Mutations in an antibody Fv against the Abi-like protein of Helcococcus kunzii

Target, the Abi-like protein (possibly one domain of it): MELKEPLNFDKQINRLKEHKLRIDDPDYAKSILKEINYYRFTGYALEFRKNKCDSNFIDNTNFNMIYDIYRFDEDLRLLLLEYLLKIEIYYRTQIS
Starting antibody Fv, VH then VL: VH: QVQLLQSGAELVRPGSSVKISCKASGYIFTHFEMHWVKQRPGQGLEWIGQIRPSVDYIHYNGNFRDKATLTADKSSSTAYMHLSSLTSEDSAVYFCARFSYPTNGFDYWGQGTLVTVSA VL: DIQMTQSPASLSVSVGETVTITCRASENVNGFLIWYQQKQGKSPQLLVYAANKLEDGVPSRFSGSGSGTQYSLKINSLQSEDFGSYYCQHVWILPFTFGAGTKLEIK

A model of the two together, with the target as the first chain:
Amino acid sequence: MELKEPLNFDKQINRLKEHKLRIDDPDYAKSILKEINYYRFTGYALEFRKNKCDSNFIDNTNFNMIYDIYRFDEDLRLLLLEYLLKIEIYYRTQIS
Amino acid sequence: QVQLLQSGAELVRPGSSVKISCKASGYIFTHFEMHWVKQRPGQGLEWIGQIRPSVDYIHYNGNFRDKATLTADKSSSTAYMHLSSLTSEDSAVYFCARFSYPTNGFDYWGQGTLVTVSA
Amino acid sequence: DIQMTQSPASLSVSVGETVTITCRASENVNGFLIWYQQKQGKSPQLLVYAANKLEDGVPSRFSGSGSGTQYSLKINSLQSEDFGSYYCQHVWILPFTFGAGTKLEIK
């Protein structure tokens, strides 16, 4: 696959740091951004901006907080899917 | 109320190992990072490493990479630090400390575990 | 790794005096600077986080300031319970290193 810009992940990390996001382990953060990509991460990060037009984060914001919100949201969706599948199996059992 | 309760003092021989426990209560264990800090008698604080129970993430200070092993048991809300190949330089008080995202600091500390390596 | 240079190493002062402890980071830590107090034989306690914010229950005579690579802790009108050791720590990038500490003693 063709990359649009070389060094995108390093630039992504530097851009987040320039906007006052704490990133305690840049290599770990890059591995996360490779897995879930920058734009999904920043979608969860919108709540931590000083205002909707400001690219800077609220003081004391860190990458791990935002990633934990992402993981919580993902776990919640998986849990809800699990219960929907159990409900479907129950209805199939009642028909049979 | 948040509490970190560490295992008791250890008196051990050179070349042996010790495992220190840190039992957390009063908060959701997986919502915080657990860090470990060394303090030799009459000396300052030295950061050892961290473990994030939520994601099985561990990071060590390079000075401790071959000395310390961090683990956590989510079911008992307990963090552990294993120290190997002990020498007199390892004689110290060892603290566990909770890292809090609202403060980005160590807001609660264990009482400390004194490890004495008999020379 | 970021080194934290803390000064002075010790102070001998009287109750009622004002003291300032400084902490210099070898690299910009962007305000991710913490101050702890440790009394003899006890665990450290969080005093100041984010360079200038007081932890709950910390008396207002304590204040933190600074940015970039230079930070300070100021104690106005020192009280007898303030004697002990003080440490700075950065929490910007791993490893989270501490300053060497400042021992505050009664003159």

The site combines helix residues (Lys17, Pro26, Tyr28, Asn64, Met65, Tyr67, Asp68, Arg71, Phe72, Asp75) with loop residues (Lys20 to Asp25 and Asp59 to Asn62). It is polar and charged, with a few greasy or aromatic patches. In the starting model, CDR-H2 of VH lies over Asn64, Asp68 and Arg71, and its Tyr57 reaches Asp25 and Tyr28. CDR-H3 covers Asn60 to Met65 and Arg22, while VL holds Arg22, Asp24 and Pro26, mostly through CDR-L3. Numbering is sequential along each chain. Every structure and every binding effect described here is computed; none has been measured. Each mutant is built on the running best, which at first is the starting Fv.

Mutant 1. VH N104Y / VL A50N / VL I93L is predicted to leave binding about unchanged, and the running best stays. VH Asn104, in CDR-H3, hydrogen-bonds to target Asn60 and Asn62. Tyr104 instead hydrogen-bonds to Asp24 and Asn62 and packs across Arg22 and Asn60. In VL, residue 50 (CDR-L2) only grazes Asn60 either way, and Leu93 (CDR-L3) keeps the packing on Pro26. A likely reading is that tyrosine, both polar and aromatic, replaces the contacts asparagine gives up.

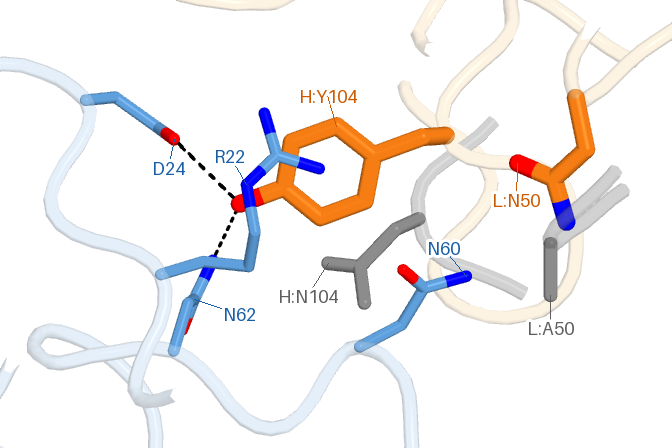
Close-up of VH N104Y and VL A50N, old side chains gray and new ones orange, with target Arg22, Asp24, Asn60 and Asn62 in blue. Each close-up shows one of several predicted models, with close polar atoms joined by dashes; the text goes by what most predictions agree on, which may be fewer bonds.

Mutant 2. VH Y57K / VL I93R is predicted to impair binding severely, so it is set aside. VH Tyr57, in CDR-H2, hydrogen-bonds to target Asp25 and packs on Asp25 and Tyr28; VL Ile93 packs on Pro26. The model finds no reliable placement for the mutant, so there are no new contacts to read. Lysine could in principle pair with Asp25, but it lacks an aromatic ring to lay against Tyr28, which may matter more. The share of VL I93R is unknown.

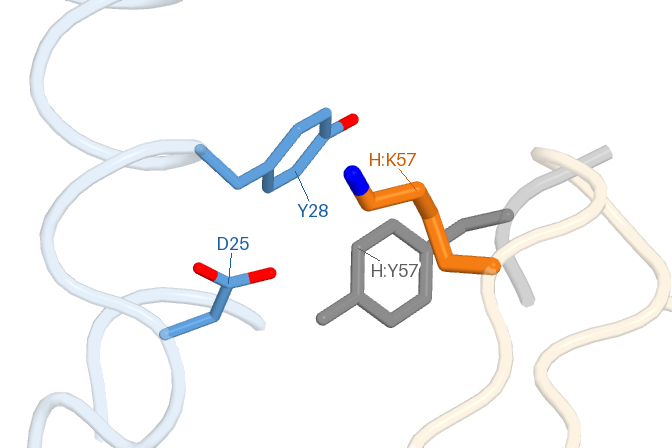
Close-up of VH Y57K with target Asp25 and Tyr28.

Mutant 3. VH P102Y / VH N104S / VL I93H is predicted to impair binding, and the running best is kept. In CDR-H3, residue 102 holds Asn60 through its backbone before and after. Ser104 swaps the hydrogen bonds to Asn60 and Asn62 for one to Arg22, and VL His93 leaves Pro26 for Asp24. VH Phe99 and VL Trp92 also lose their packing on Arg22. The short serine probably cannot span what asparagine did, though three mutations share the result.

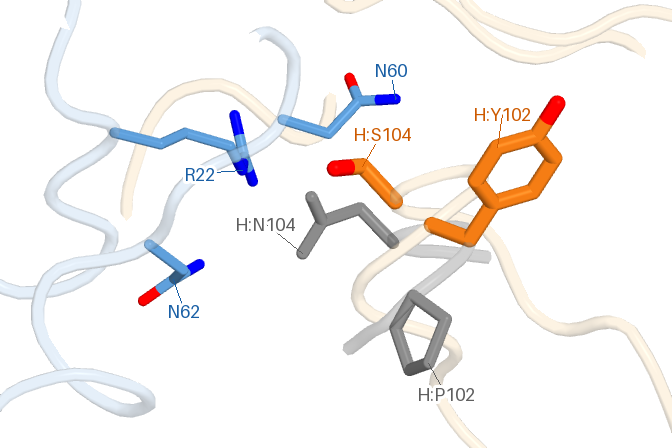
Close-up of VH N104S and VH P102Y with target Arg22, Asn60 and Asn62.

Mutant 4. VH S54E / VH N104Q is predicted to impair binding, so neither mutation is carried forward. Ser54, in CDR-H2, gives a backbone hydrogen bond to target Arg71; Glu54 packs on Asp68 instead and sits near Asp75. Gln104 still reaches the backbone of Asn60 and adds contacts to Arg22, but loses Asn62. Placing a negative charge beside target aspartates is a plausible cost, although the two mutations are not separated.

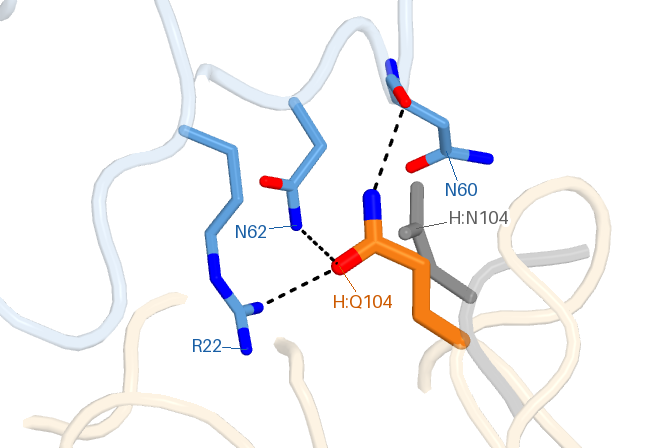
Close-up of VH N104Q with target Arg22, Asn60 and Asn62.

Mutant 5. VH Y57S / VH Y101F is predicted to impair binding severely; the running best does not change. Tyr57 supplies the contacts to target Asp25 and Tyr28, and Tyr101, in CDR-H3, packs on Asn64 and Met65. No dependable pose emerges for the mutant. Serine is polar but has no ring, which again suggests that position 57 needs an aromatic side chain. Y101F removes only a hydroxyl, and its own effect cannot be told from this pair.

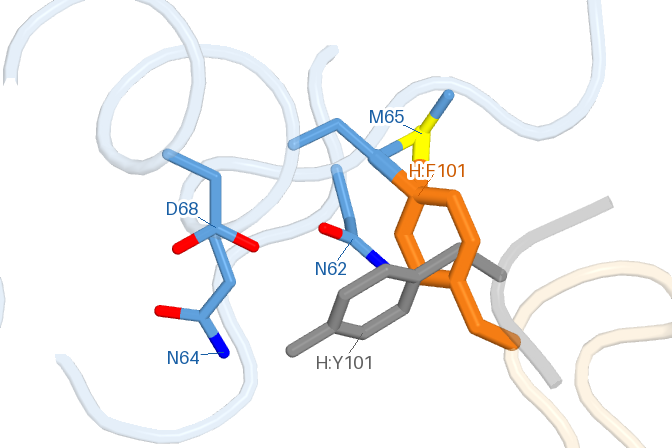
Close-up of VH Y101F with target Asn62, Asn64, Met65 and Asp68.

Mutant 6. VH R52Y / VH Y101F is predicted to impair binding severely and is dropped. Arg52, in CDR-H2, forms a salt bridge with target Asp68 and both hydrogen-bonds to and packs on Asn64. Tyr52 carries no positive charge, so the salt bridge cannot form, a reasonable explanation for a model that no longer settles. Y101F is present here too, so the blame remains shared.

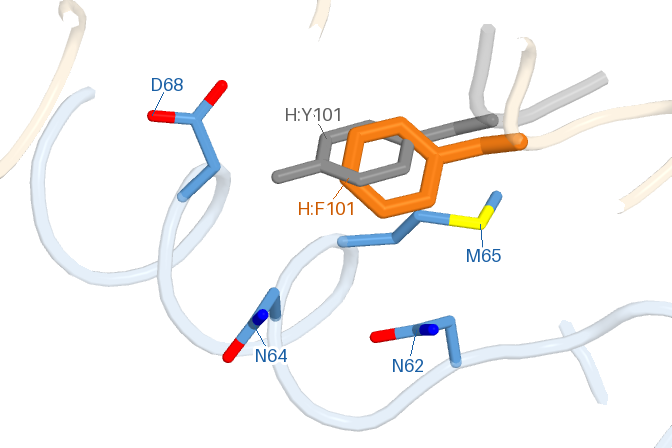
Close-up of VH Y101F, as made together with R52Y, with target Asn62, Asn64, Met65 and Asp68.

Mutant 7. VH R52G / VH F99L is predicted to impair binding severely, leaving the running best in place. Glycine at 52 has no side chain with which to reach target Asp68 or Asn64. Phe99, in CDR-H3, packs on Arg22, and leucine would offer a smaller, non-aromatic surface there. The mutant's pose is unreliable. Losing the charge of Arg52 is the likelier cause, but F99L may contribute.

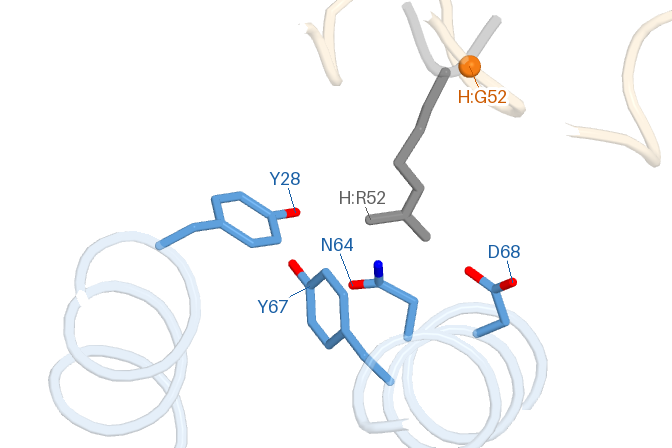
Close-up of VH R52G with target Tyr28, Asn64, Tyr67 and Asp68.

Mutant 8. VH F99W / VL A50V is predicted to impair binding, so the running best carries on. Trp99 makes only slight contact with target Arg22, where Phe99 packed well. VL Val50, like Ala50, just grazes Asn60. Elsewhere, VH Arg52 loses its hydrogen bond to Asn64, and VH Asn104 loses those to Asn62 and the backbone of Asn60. The bulkier tryptophan may fit poorly and disturb its neighbors, though A50V is not ruled out.

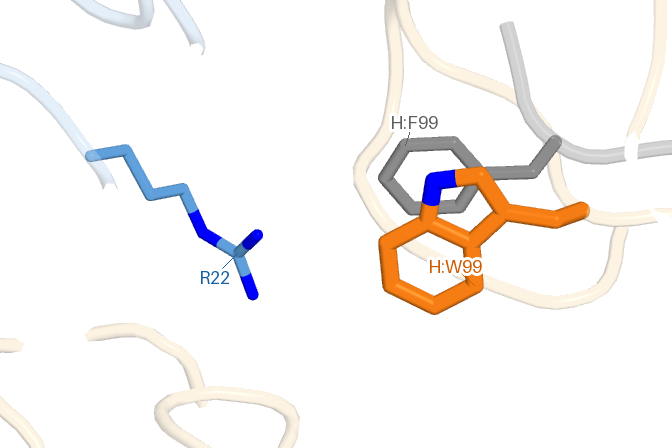
Close-up of VH F99W with target Arg22.

Mutant 9. VH Y57R / VH Y101F is predicted to impair binding severely, and neither mutation is kept. Arginine at 57 could offer positive charge to target Asp25, yet the model gives no trustworthy pose. As with lysine at this position, charge without an aromatic ring does not appear to replace tyrosine beside Tyr28. Y101F again accompanies the change, so its part stays open.

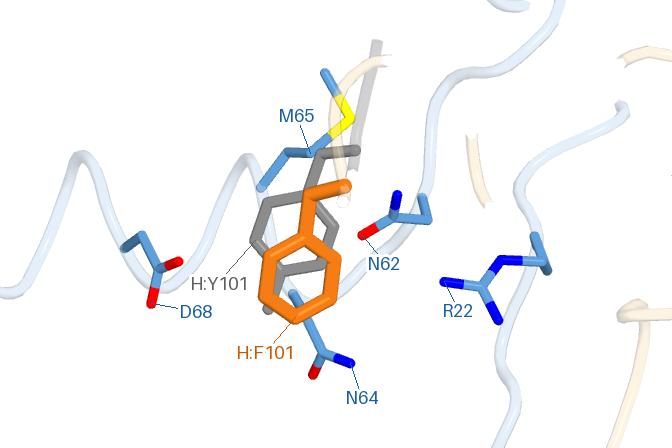
Close-up of VH Y101F, as made together with Y57R, with target Arg22, Asn62, Asn64, Met65 and Asp68.

Mutant 10. VH Y101N / VL L94K is predicted to impair binding severely; the running best stands. Asn101 lacks the ring that packs on target Asn64 and Met65. VL Leu94, in CDR-L3, packs on Asp24 and shares a backbone-to-backbone hydrogen bond with it. Lysine's charge might have suited Asp24, but no firm pose supports that. Loss of aromatic surface at 101 is one plausible cause, and the two mutations cannot be separated.

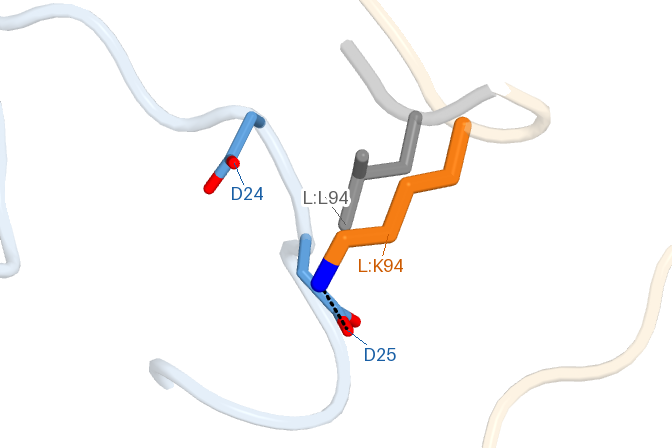
Close-up of VL L94K with target Asp24 and Asp25.

Mutant 11. VH F99R / VL N30D / VL A50Y is predicted to improve binding and becomes the running best. VH Arg99 forms a salt bridge with target Asp24, but sits near the like-charged Arg22. VL Tyr50 now packs on and hydrogen-bonds to Asn60, which alanine only grazed. VL Asp30, in CDR-L1, shows no steady contact, as Asn30 did. The larger, polar tyrosine plausibly helps, but no single mutation can claim the gain.

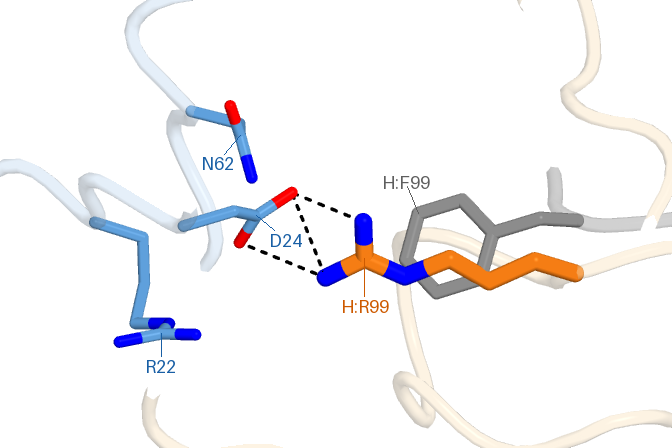
Close-up of VH F99R with target Arg22, Asp24 and Asn62.

Mutant 12. VH R52L / VH Y101K is predicted to impair binding severely, and the running best remains. There, Arg52 keeps its salt bridge with target Asp68 and hydrogen-bonds to the backbone of Asn64, while Tyr101 packs on Asn62 and Met65 and hydrogen-bonds to Asn64. Leu52 can pack but cannot pair with Asp68, a probable reason for the missing stable pose. Lys101 also gives up an aromatic ring.

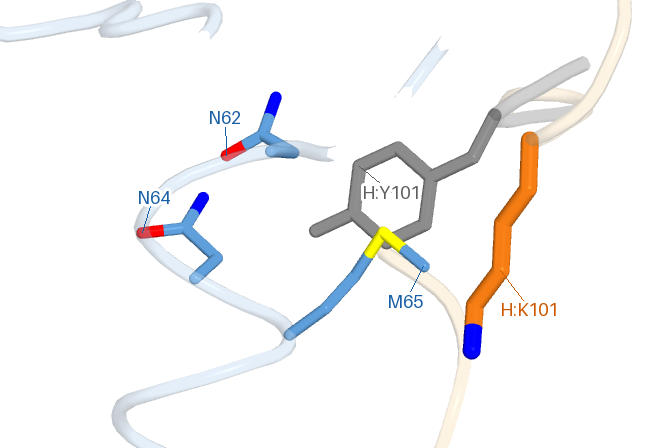
Close-up of VH Y101K, laid onto the earlier design's pose, with target Asn62, Asn64 and Met65.

Mutant 13. VH Y57V / VL L94Y is predicted to impair binding severely, so it goes no further. Valine can neither hydrogen-bond to target Asp25 through its side chain nor offer a ring to Tyr28, which may explain much of the loss. VL Tyr94 replaces the leucine that packs on Asp24. The pose is again unreliable, and the effect of L94Y alone cannot be read.

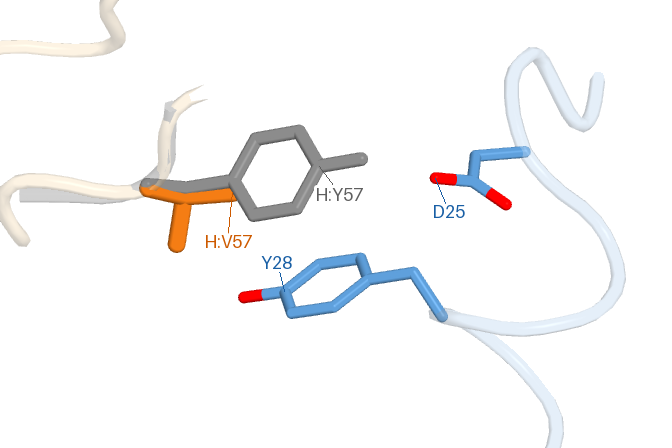
Close-up of VH Y57V, laid onto the earlier design's pose, with target Asp25 and Tyr28.

Mutant 14. VH S54F / VH P102D is predicted to improve binding and is the new running best. Ser54 made a hydrogen bond to target Asp68; Phe54 packs on Asp68, Arg71 and Phe72. Residue 102 keeps its backbone hydrogen bond to Asn60, and the new aspartate side chain has no listed contact of its own. The wide aromatic surface beside Phe72 is a likely source of the gain, though P102D was not tested apart.

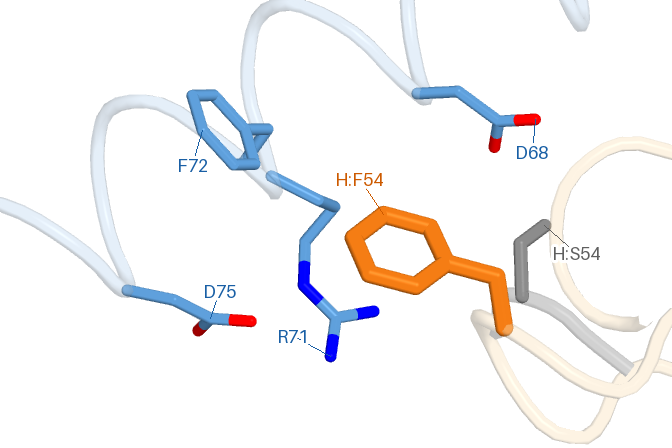
Close-up of VH S54F with target Asp68, Arg71, Phe72 and Asp75.

Mutant 15. VH R99F / VL F96L is predicted to improve binding and replaces the running best. The salt bridge to target Asp24 is lost, but Phe99 packs on Arg22 again. VL Leu96, in CDR-L3, touches Arg22 lightly, where Phe96 packed on Asp24. VH Thr103 gains a backbone hydrogen bond to Asn60, while VL Tyr50 loses its hydrogen bond there. Removing one arginine from beside another may help, but F96L could equally matter.

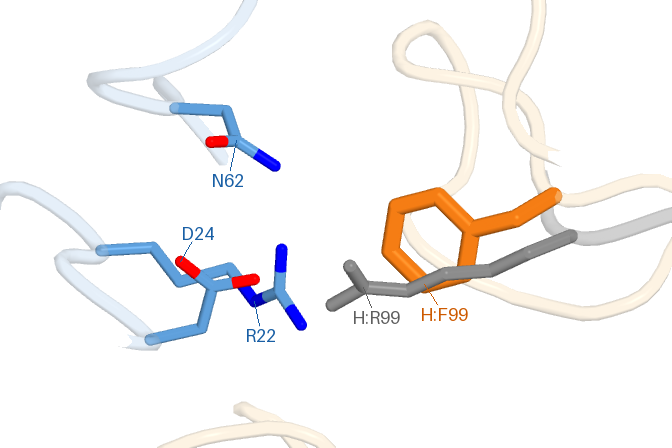
Close-up of VH R99F with target Arg22, Asp24 and Asn62.

Mutant 16. VH R52K / VH F54S is predicted to make little difference to binding, and the running best is retained. Lys52 keeps the salt bridge with target Asp68 but loses Asn64 and lies near Arg71. Ser54 hydrogen-bonds to Arg71 in place of the packing by Phe54. VH Glu33 and Val55 also lose contacts, to Asn64 and Tyr67. The preserved positive charge at 52 may be why this mutant holds up.

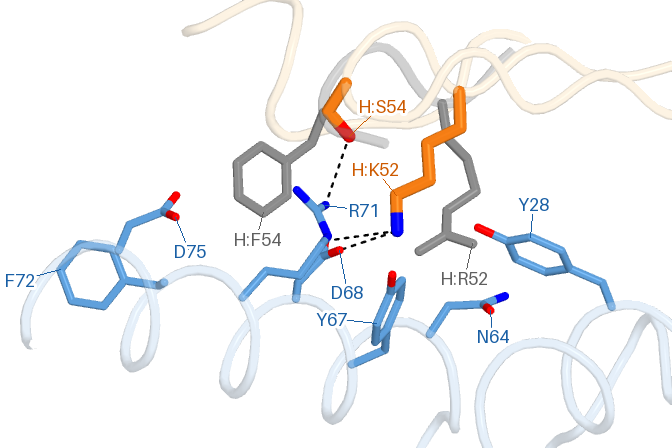
Close-up of VH R52K and VH F54S with target Tyr28, Asn64, Tyr67, Asp68, Arg71, Phe72 and Asp75.

The overall best is therefore mutant 15, predicted to bind far better than the starting Fv. It differs by VH S54F / VH P102D / VL N30D / VL A50Y / VL F96L; VH position 99 is phenylalanine again. In its model, VL Asp30 now forms a salt bridge with target Lys20.

Final Fv, VH then VL: VH: QVQLLQSGAELVRPGSSVKISCKASGYIFTHFEMHWVKQRPGQGLEWIGQIRPFVDYIHYNGNFRDKATLTADKSSSTAYMHLSSLTSEDSAVYFCARFSYDTNGFDYWGQGTLVTVSA VL: DIQMTQSPASLSVSVGETVTITCRASENVDGFLIWYQQKQGKSPQLLVYYANKLEDGVPSRFSGSGSGTQYSLKINSLQSEDFGSYYCQHVWILPLTFGAGTKLEIK

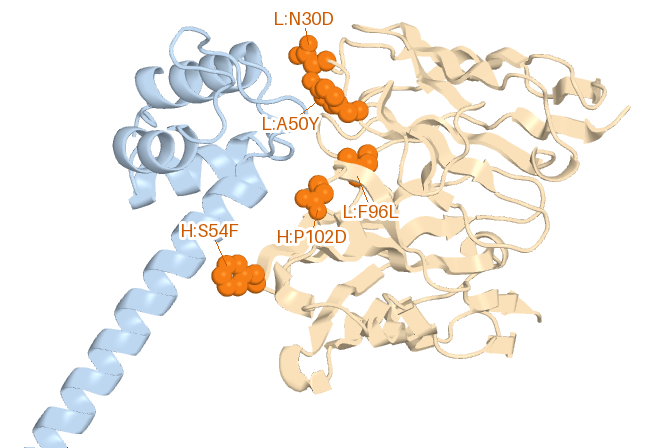
The whole final complex, target pale blue and binder pale orange, with the side chains that differ from the start as orange spheres.

What this target wants from a binder

The predictions favor a positive side chain at VH 52 to pair with target Asp68: arginine is kept throughout, lysine is tolerated in its one trial, and tyrosine, glycine and leucine all accompany severe losses. They favor tyrosine at VH 57, for Asp25 and Tyr28; lysine, arginine, serine and valine all fail there, each with a partner mutation. Tyrosine at VH 101 also looks safest, although its replacements were never tested alone.

At VH 54, phenylalanine appears to suit Arg71 and Phe72, serine is workable, and glutamate near Asp75 is best avoided. At VH 99, phenylalanine on Arg22 is the favored choice; arginine is possible but sits close to a like charge. Asparagine at VH 104 serves Asn60 and Asn62 well, and tyrosine may substitute, whereas serine and glutamine appear in weaker mutants.

On VL, a tyrosine at 50 is favored for Asn60, and an aspartate at 30 can meet Lys20. A greasy side chain at 93 suits Pro26, and leucine at 94 is best left alone, with both lessons resting on combined mutations.